Interviewer: A lone tyrosine stands out at this site on our target, a RelE/ParE family toxin from a Blastopirellula type II toxin-antitoxin system.

The target reads: MSRLRYSADAKTDLTNIAAHIAGDEPIAARRWLSKLREKCRFIASQPDIGDVREELGSDIRATALGRYVIYFRHRASGVEIVRILPGDCDPMYQQL

The starting 64-residue minibinder reads: QFDFSFSSEDLRKFFLTNMAARAKRLLKEAKKSGGLSKEEMKKILKEAAKEAREFVMEMLEEEQ

Predicted structure:
């Protein structure tokens, strides 16, 4: 069974994105969080999904969720969500 | 399937950040109709906290 975890930075990313959306439309924030969790479960169930991004670090992969990109990696215990960043954000300038 | 990965500190931060965002929205909307009384301010803060608490509870249910 593949387990799913969020890094400390990913938890912060998630919190800030949800708050940003909730500031405009609370129902949209709930919908976004639901879609994020569904995508993360899918990633955990199919670990070969996404594009390899070795320039960002060993075992880093990326896949899209709307205007955001989910960065993740495989661990011995399962999948770790590393960062969730806007699609127009350059991950090389973010700490991964 | 899913492991519980959020500590009580993580949930507190999530709650407070989302409560603040919701309160800001409600205060902005209320301010359009004039000044705010202490009672109106308290009502807005209680509503924002309720919304944020329900949001946190949905998050916990998804991890189970």
């Amino acid at each position: 069974m593949s387990r799913l975890r969020y890094s400390a930075d990913a938890k912060t990313d998630l919190t800030n994105i949800a708050a940003h959306i909730a500031g405009d439309e609370p129902i949209a924030a709930r919908r976004w969080l639901s879609k994020l969790r569904e995508k993360c479960r899918f990633i955990a169930s199919q670990p070969d999904i996404g594009d390899v991004r070795e320039e960002l670090g060993s075992d880093i992969r990326a896949t899209a969720l709307g205007r955001y990109v989910i960065y993740f990696r495989h661990r011995a215990s399962g999948v770790e969500i590393v960062r969730i960043l806007p699609g127009d954000c350059d991950p090389m300038y973010q700490q991964l | 399937q899913f492991d519980f990965s959020f500590s009580s500190e993580d949930l507190r931060k999530f709650f407070l950040t989302n409560m603040a965002a919701r309160a800001k929205r409600l205060l902005k909307e209320a301010k359009k109709s004039g000044g705010l009384s202490k009672e109106e301010m308290k009502k807005i803060l209680k509503e924002a906290a309720k919304e944020a608490r329900e949001f946190v509870m949905e998050m916990l249910e998804e991890e189970q």

Designer: Every structure and binding outcome we discuss comes from computation rather than measurement.

Interviewer: Edits are to the binder, each design building on the best so far, the incumbent. Would Asp3 to Glu, Asn18 to Ala, Met41 to Ala and Met59 to Leu outcompete the start?

Designer: No, it is predicted to lose badly. Asn18 originally touches target Ala19, and Met59 target Arg37. No reliable pose emerges, and no single edit can be blamed.

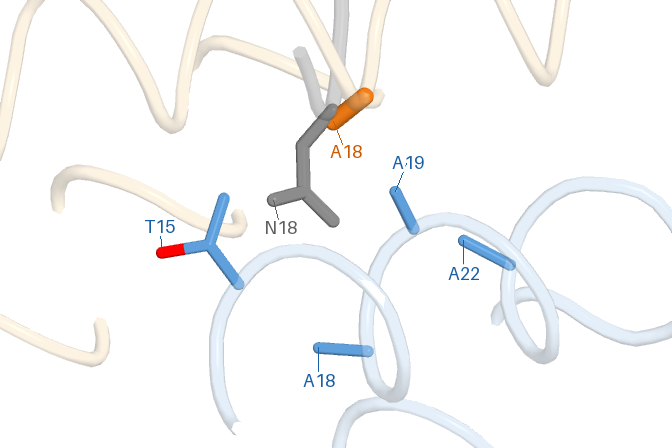
Asn18 to Ala, old side chain gray and new orange, near target Ala18 and Ala19 in blue. Each close-up shows one of several predicted models, with close polar atoms joined by dashes; the text goes by what most predictions agree on, which may be fewer bonds.

Interviewer: Do Phe2 to Val, Phe14 to Gly, Arg22 to Glu and Arg25 to Met gain binding?

Designer: No, predicted binding collapses, leaving no dependable pose. Stripping Phe14 from target Leu14, Thr15 and Ala18 is one possible cause.

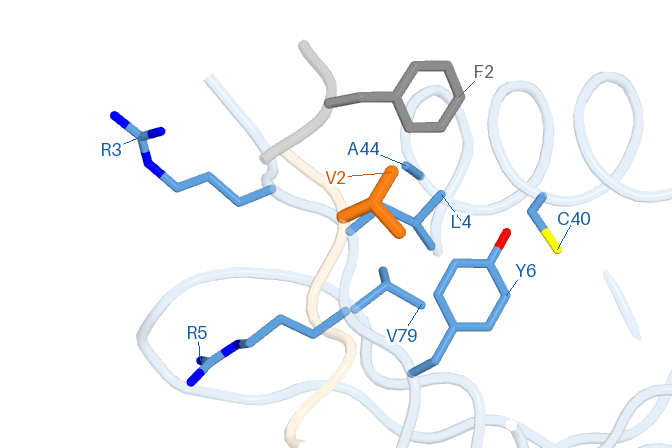
Phe2 to Val, overlaid on the earlier pose, near target Leu4.

Interviewer: How do you rate Asn18 to Met with Glu62 to Asp?

Designer: The pair helps predicted binding and carries forward. On the first helix, Met18 reaches target Ala18 as well as Ala19, plausibly suiting that nonpolar patch. The shorter Asp62 only grazes target Arg37. Their effects aren't separated.

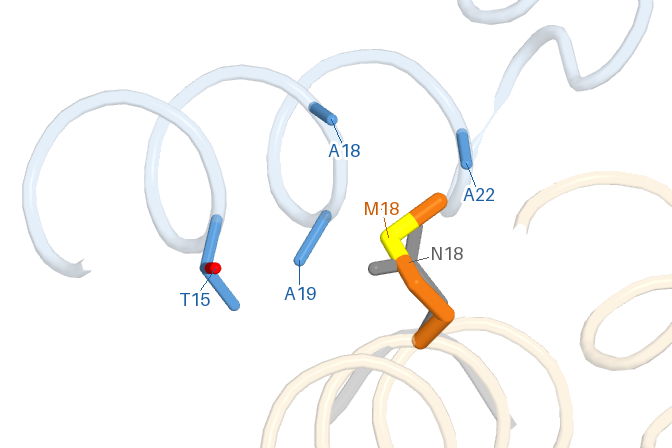
Asn18 to Met beside target Ala18 and Ala19.

Interviewer: Would Leu36 to Ile be worth keeping?

Designer: No, modelled binding declines. Neither side chain at this loop position steadily touches the target, so the contacts don't explain it.

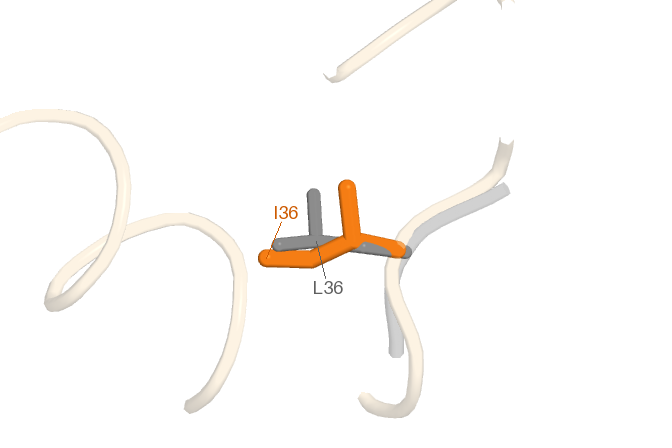
Leu36 to Ile, with no target residue close enough to draw.

Interviewer: Would Asp3 to Asn with Arg22 to Tyr beat the incumbent?

Designer: No, it is expected to lose. Asn3 makes no steady contact. Tyr22 rests on target Ala22 and Pro26 but lacks arginine's hydrogen bond to the target's Gly23 backbone, and binder Arg25 loses its salt bridge to target Asp24. Those polar links may matter.

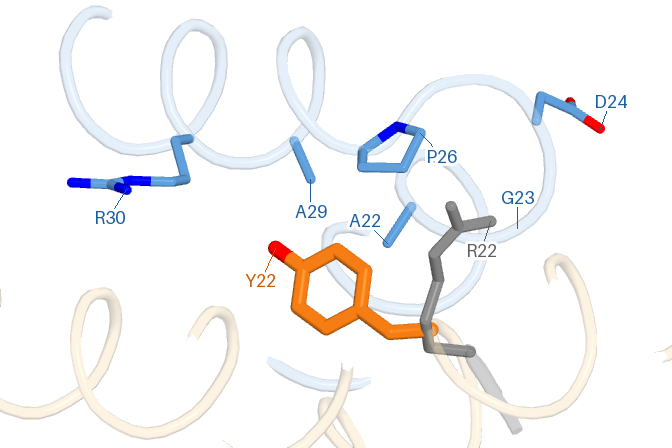
Arg22 to Tyr near target Ala22, Gly23 and Pro26.

Interviewer: Is Phe14 to Gln a gain-of-binding edit?

Designer: No, the predicted loss is large, with no trustworthy pose. Phe14 lies against target Leu14 and Thr15, and a polar amide probably cannot replace that hydrophobic packing.

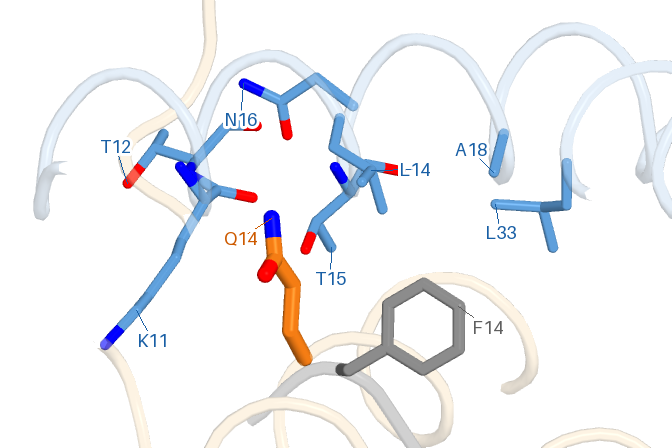
Phe14 to Gln, overlaid on the earlier pose, near target Leu14 and Thr15.

Interviewer: Does Phe6 to Gln help, hurt or do nothing?

Designer: It hurts predicted binding severely, and placement becomes uncertain. Phe6 reaches from the opening loop to target Tyr6 and Lys11, where its ring appears to be an anchor.

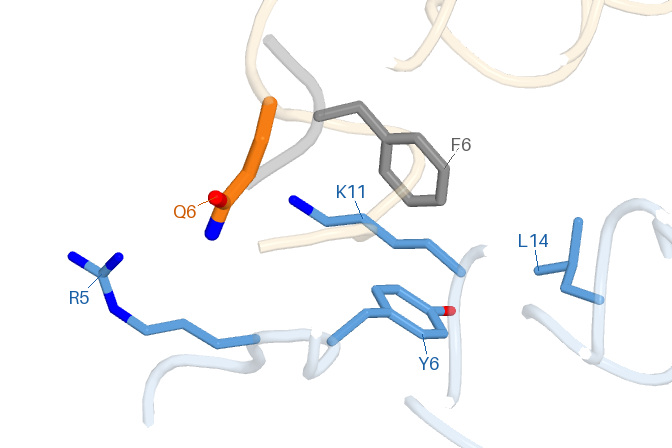
Phe6 to Gln, overlaid on the earlier pose, near target Tyr6 and Lys11.

Interviewer: Would you keep Ser5 to Val, Phe14 to Leu, Arg22 to Ile and Phe55 to Met?

Designer: No, computed binding declines. Val5 loses hydrogen bonds to target Tyr6 and Lys11, and Ile22 the one to target Gly23. Binder Leu14 no longer reaches target Leu14, nor Met55 target Leu33. Any of these could contribute.

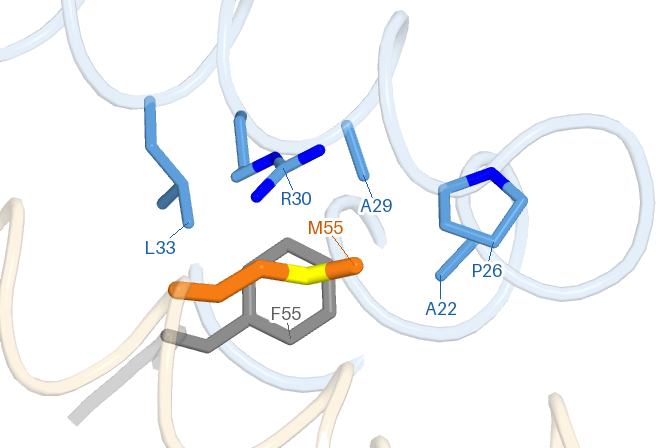
Phe55 to Met near target Pro26, Ala29, Arg30 and Leu33.

Interviewer: Would Met18 to Val outcompete the incumbent?

Designer: Yes, it is predicted to, and it takes over. Valine keeps only target Ala19, while binder Met59 gains target Leu33 and Asp62 pairs with target Arg37. A compact, less flexible hydrophobe may fit the alanine patch better.

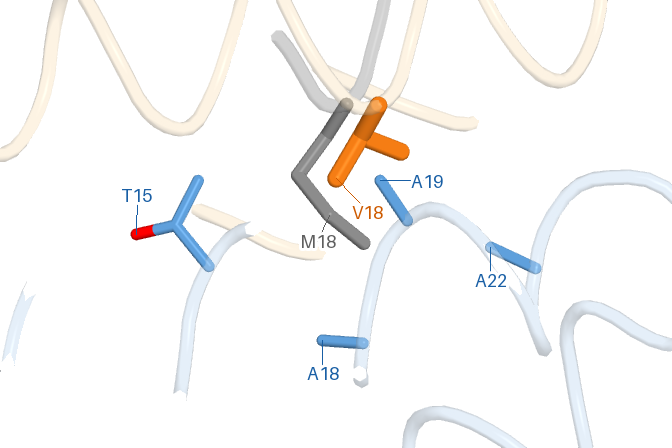
Met18 to Val beside target Ala18 and Ala19.

Interviewer: Should Phe55 to Asp count as a gain?

Designer: Yes, it gains predicted binding and is adopted. On the second helix, the ring covers target Ala18, Ala29, Arg30 and Leu33. Aspartate retains Leu33 and forms a salt bridge with Arg30, which may offset the lost packing.

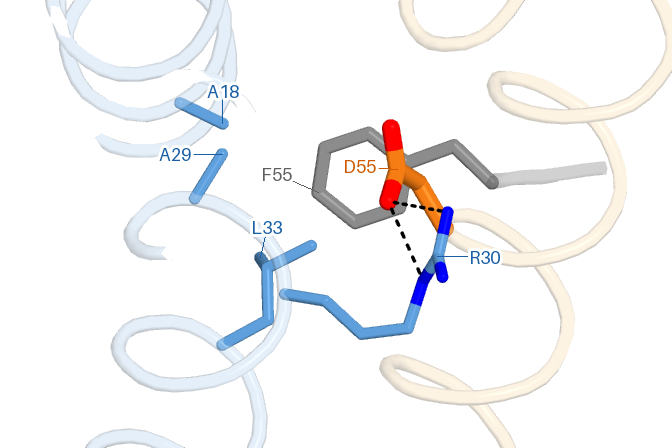
Phe55 to Asp near target Arg30 and Leu33.

Interviewer: What's your rating of Met59 to Phe?

Designer: It hurts in the prediction. Methionine touches target Leu14; the ring adds target Tyr6, Leu33, Leu36 and Arg37. But binder Arg25 and Glu58 lose packing, so the bulk may disturb the fit elsewhere.

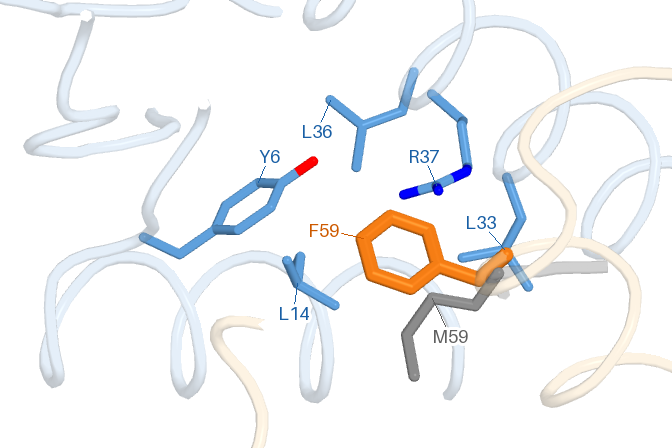
Met59 to Phe among target Tyr6, Leu14, Leu33, Leu36 and Arg37.

Interviewer: Are Ser5 to Tyr and Phe6 to Gln worth adopting?

Designer: No, expected binding falls steeply, without a credible pose. Ser5 normally hydrogen-bonds to target Tyr6 and Lys11, but Gln6 was already damaging alone, so we learn little about Tyr5.

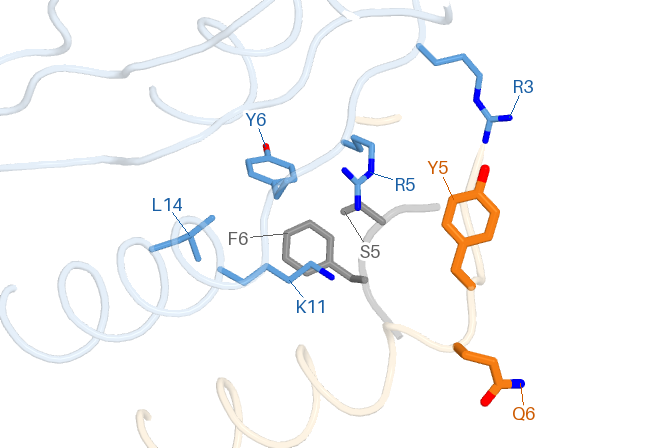
Ser5 to Tyr and Phe6 to Gln, overlaid on the earlier pose, near target Tyr6 and Lys11.

Interviewer: Could Val18 to Asn displace the incumbent?

Designer: No, it is predicted to lose. Valine now sits against target Ala18 and Ala19, which asparagine merely brushes. Their methyl groups offer an amide no hydrogen bonds, which may explain the preference.

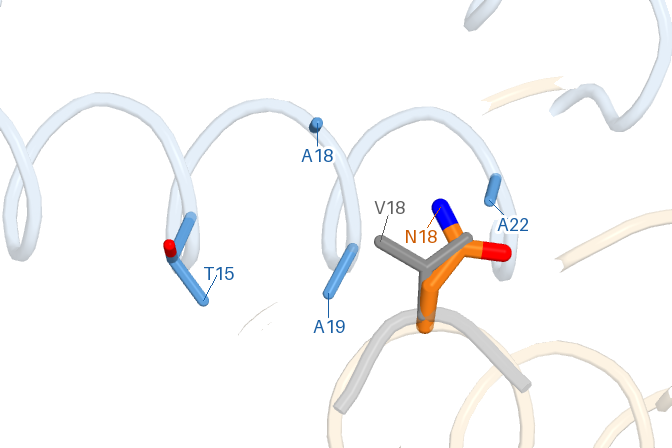
Val18 to Asn near target Ala18, Ala19 and Ala22.

Interviewer: Does Phe2 to Met gain binding?

Designer: No, it is about neutral in the prediction, so the incumbent stays. Phe2 only skims target Leu4 and methionine finds no steady partner, so little seems at stake.

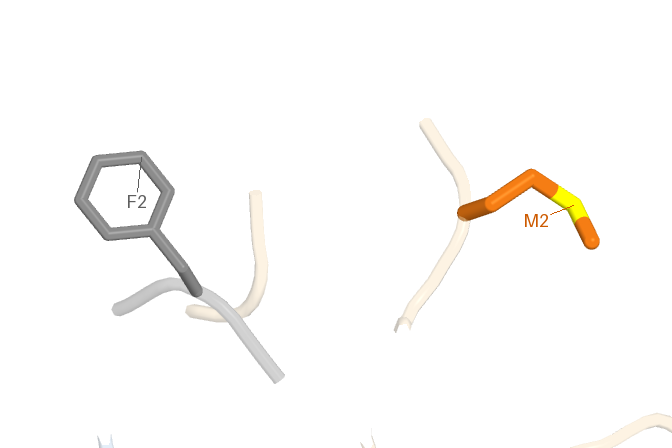
Phe2 to Met, the old binder overlaid on the new pose, with no target residue close enough to draw.

Interviewer: Do Phe6 to Gln and Glu58 to Trp help or hurt?

Designer: They hurt modelled binding greatly, and the pose is unresolved. Glu58 had a hydrogen bond to target Ser34 and a salt bridge to target Arg37, but losing Phe6 could account for the result by itself.

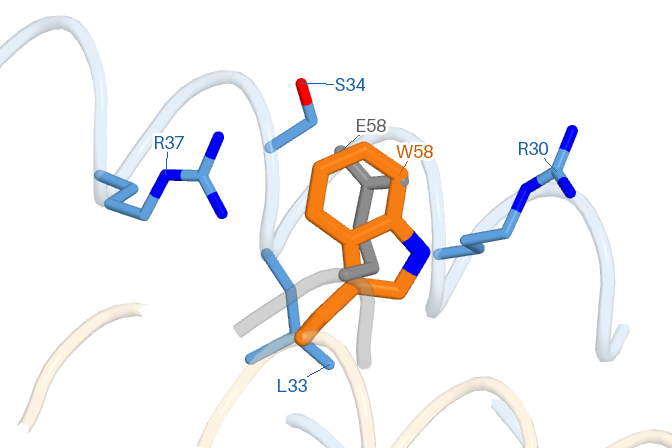
Glu58 to Trp near target Arg30, Leu33, Ser34 and Arg37.

Interviewer: Would Asp3 to Trp be worth retaining?

Designer: No, predicted binding drops sharply. Aspartate lightly touches target Leu4 and Tyr6, whereas tryptophan meets target Leu56 and Val82 in a shifted pose. Binder Asp55 and Glu58 both leave target Leu33, suggesting the new patch costs the old fit.

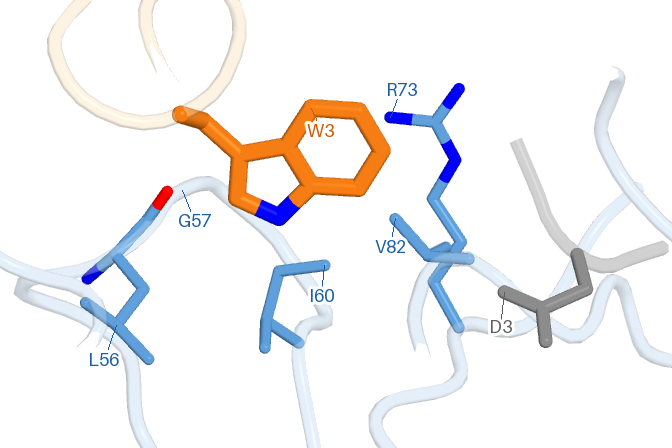
Asp3 to Trp, the old binder overlaid on the new pose, near target Leu56 and Val82.

Interviewer: Would Ser5 to Asn, Asp55 to Leu, Met59 to Leu and Glu61 to Lys outcompete the incumbent?

Designer: Yes, they are expected to, and all carry forward. Asn5 preserves serine's hydrogen bonds, and Leu59 still meets target Leu14. Leu55 trades the salt bridge for packing across target Ala29, Arg30 and Leu33. Lys61 stays against target Arg37 despite their like charges. Elsewhere, binder Arg22 and Arg25 regain their links to target Gly23 and Asp24. The credit belongs to the set.

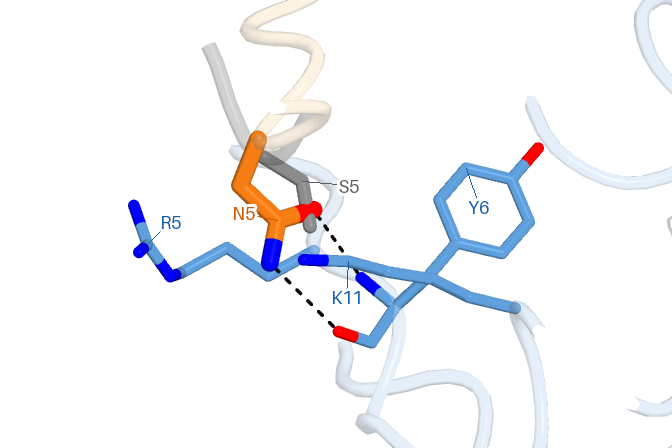
Ser5 to Asn beside target Arg5, Tyr6 and Lys11.

Interviewer: Are Phe2 to Met, Phe4 to Ile, Lys13 to Arg and Glu63 to Gln a gain?

Designer: Yes, predicted binding improves, and they are kept. Met2 holds target Leu4 and Arg41 while exchanging target Ala44 for Ser2. Ile4 holds target Tyr6 and exchanges target Arg37 for Leu4. Arg13 hydrogen-bonds to target Thr12, where lysine only grazed Thr15; Gln63 stays free. Binder Asp3 now pairs backbone to backbone with target Ser2 and Leu4, so strand-like pairing may explain the gain.

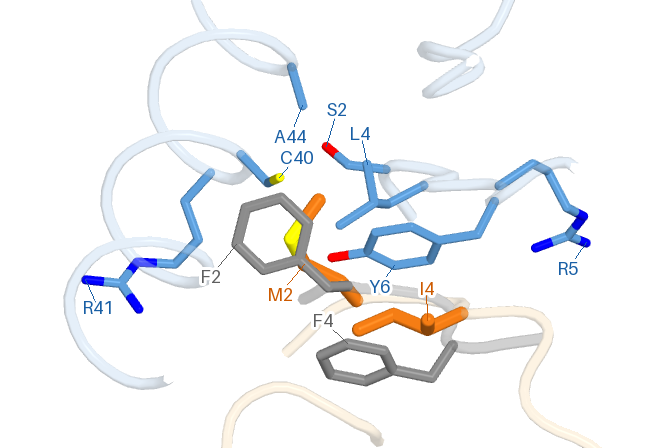
Phe2 to Met and Phe4 to Ile near target Ser2, Leu4, Tyr6 and Arg41.

Interviewer: Which design is best overall?

Designer: That one, predicted to be far better than the start, with a confidently modelled interface: QMDINFSSEDLRRFFLTVMAARAKRLLKEAKKSGGLSKEEMKKILKEAAKEARELVMELLKDQQ

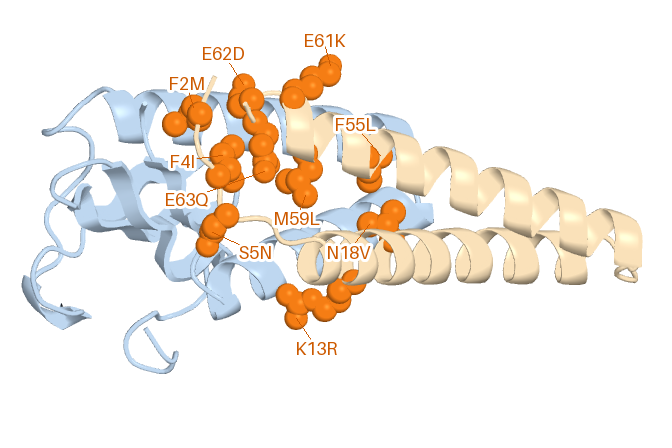
The final complex, target pale blue and binder pale orange, with side chains that differ from the start as orange spheres.

Interviewer: What does this target want from a binder?

Designer: The predictions favor phenylalanines at binder positions 6 and 14, against target Tyr6, Lys11, Leu14 and Thr15, and a compact hydrophobe at 18 facing target Ala19. With less direct evidence, they favor an opening loop that hydrogen-bonds along the target's strand, arginines at 22 and 25 for target Gly23 and Asp24, and acids at 58 and 62 for target Arg30, Arg37 and Arg41. Binder position 55 accepts aspartate or, alongside other edits, leucine, while 59 suits methionine or leucine. They disfavor glutamine at 6 or 14, asparagine at 18, and tryptophan at 3 or phenylalanine at 59, even though those rings find new contacts.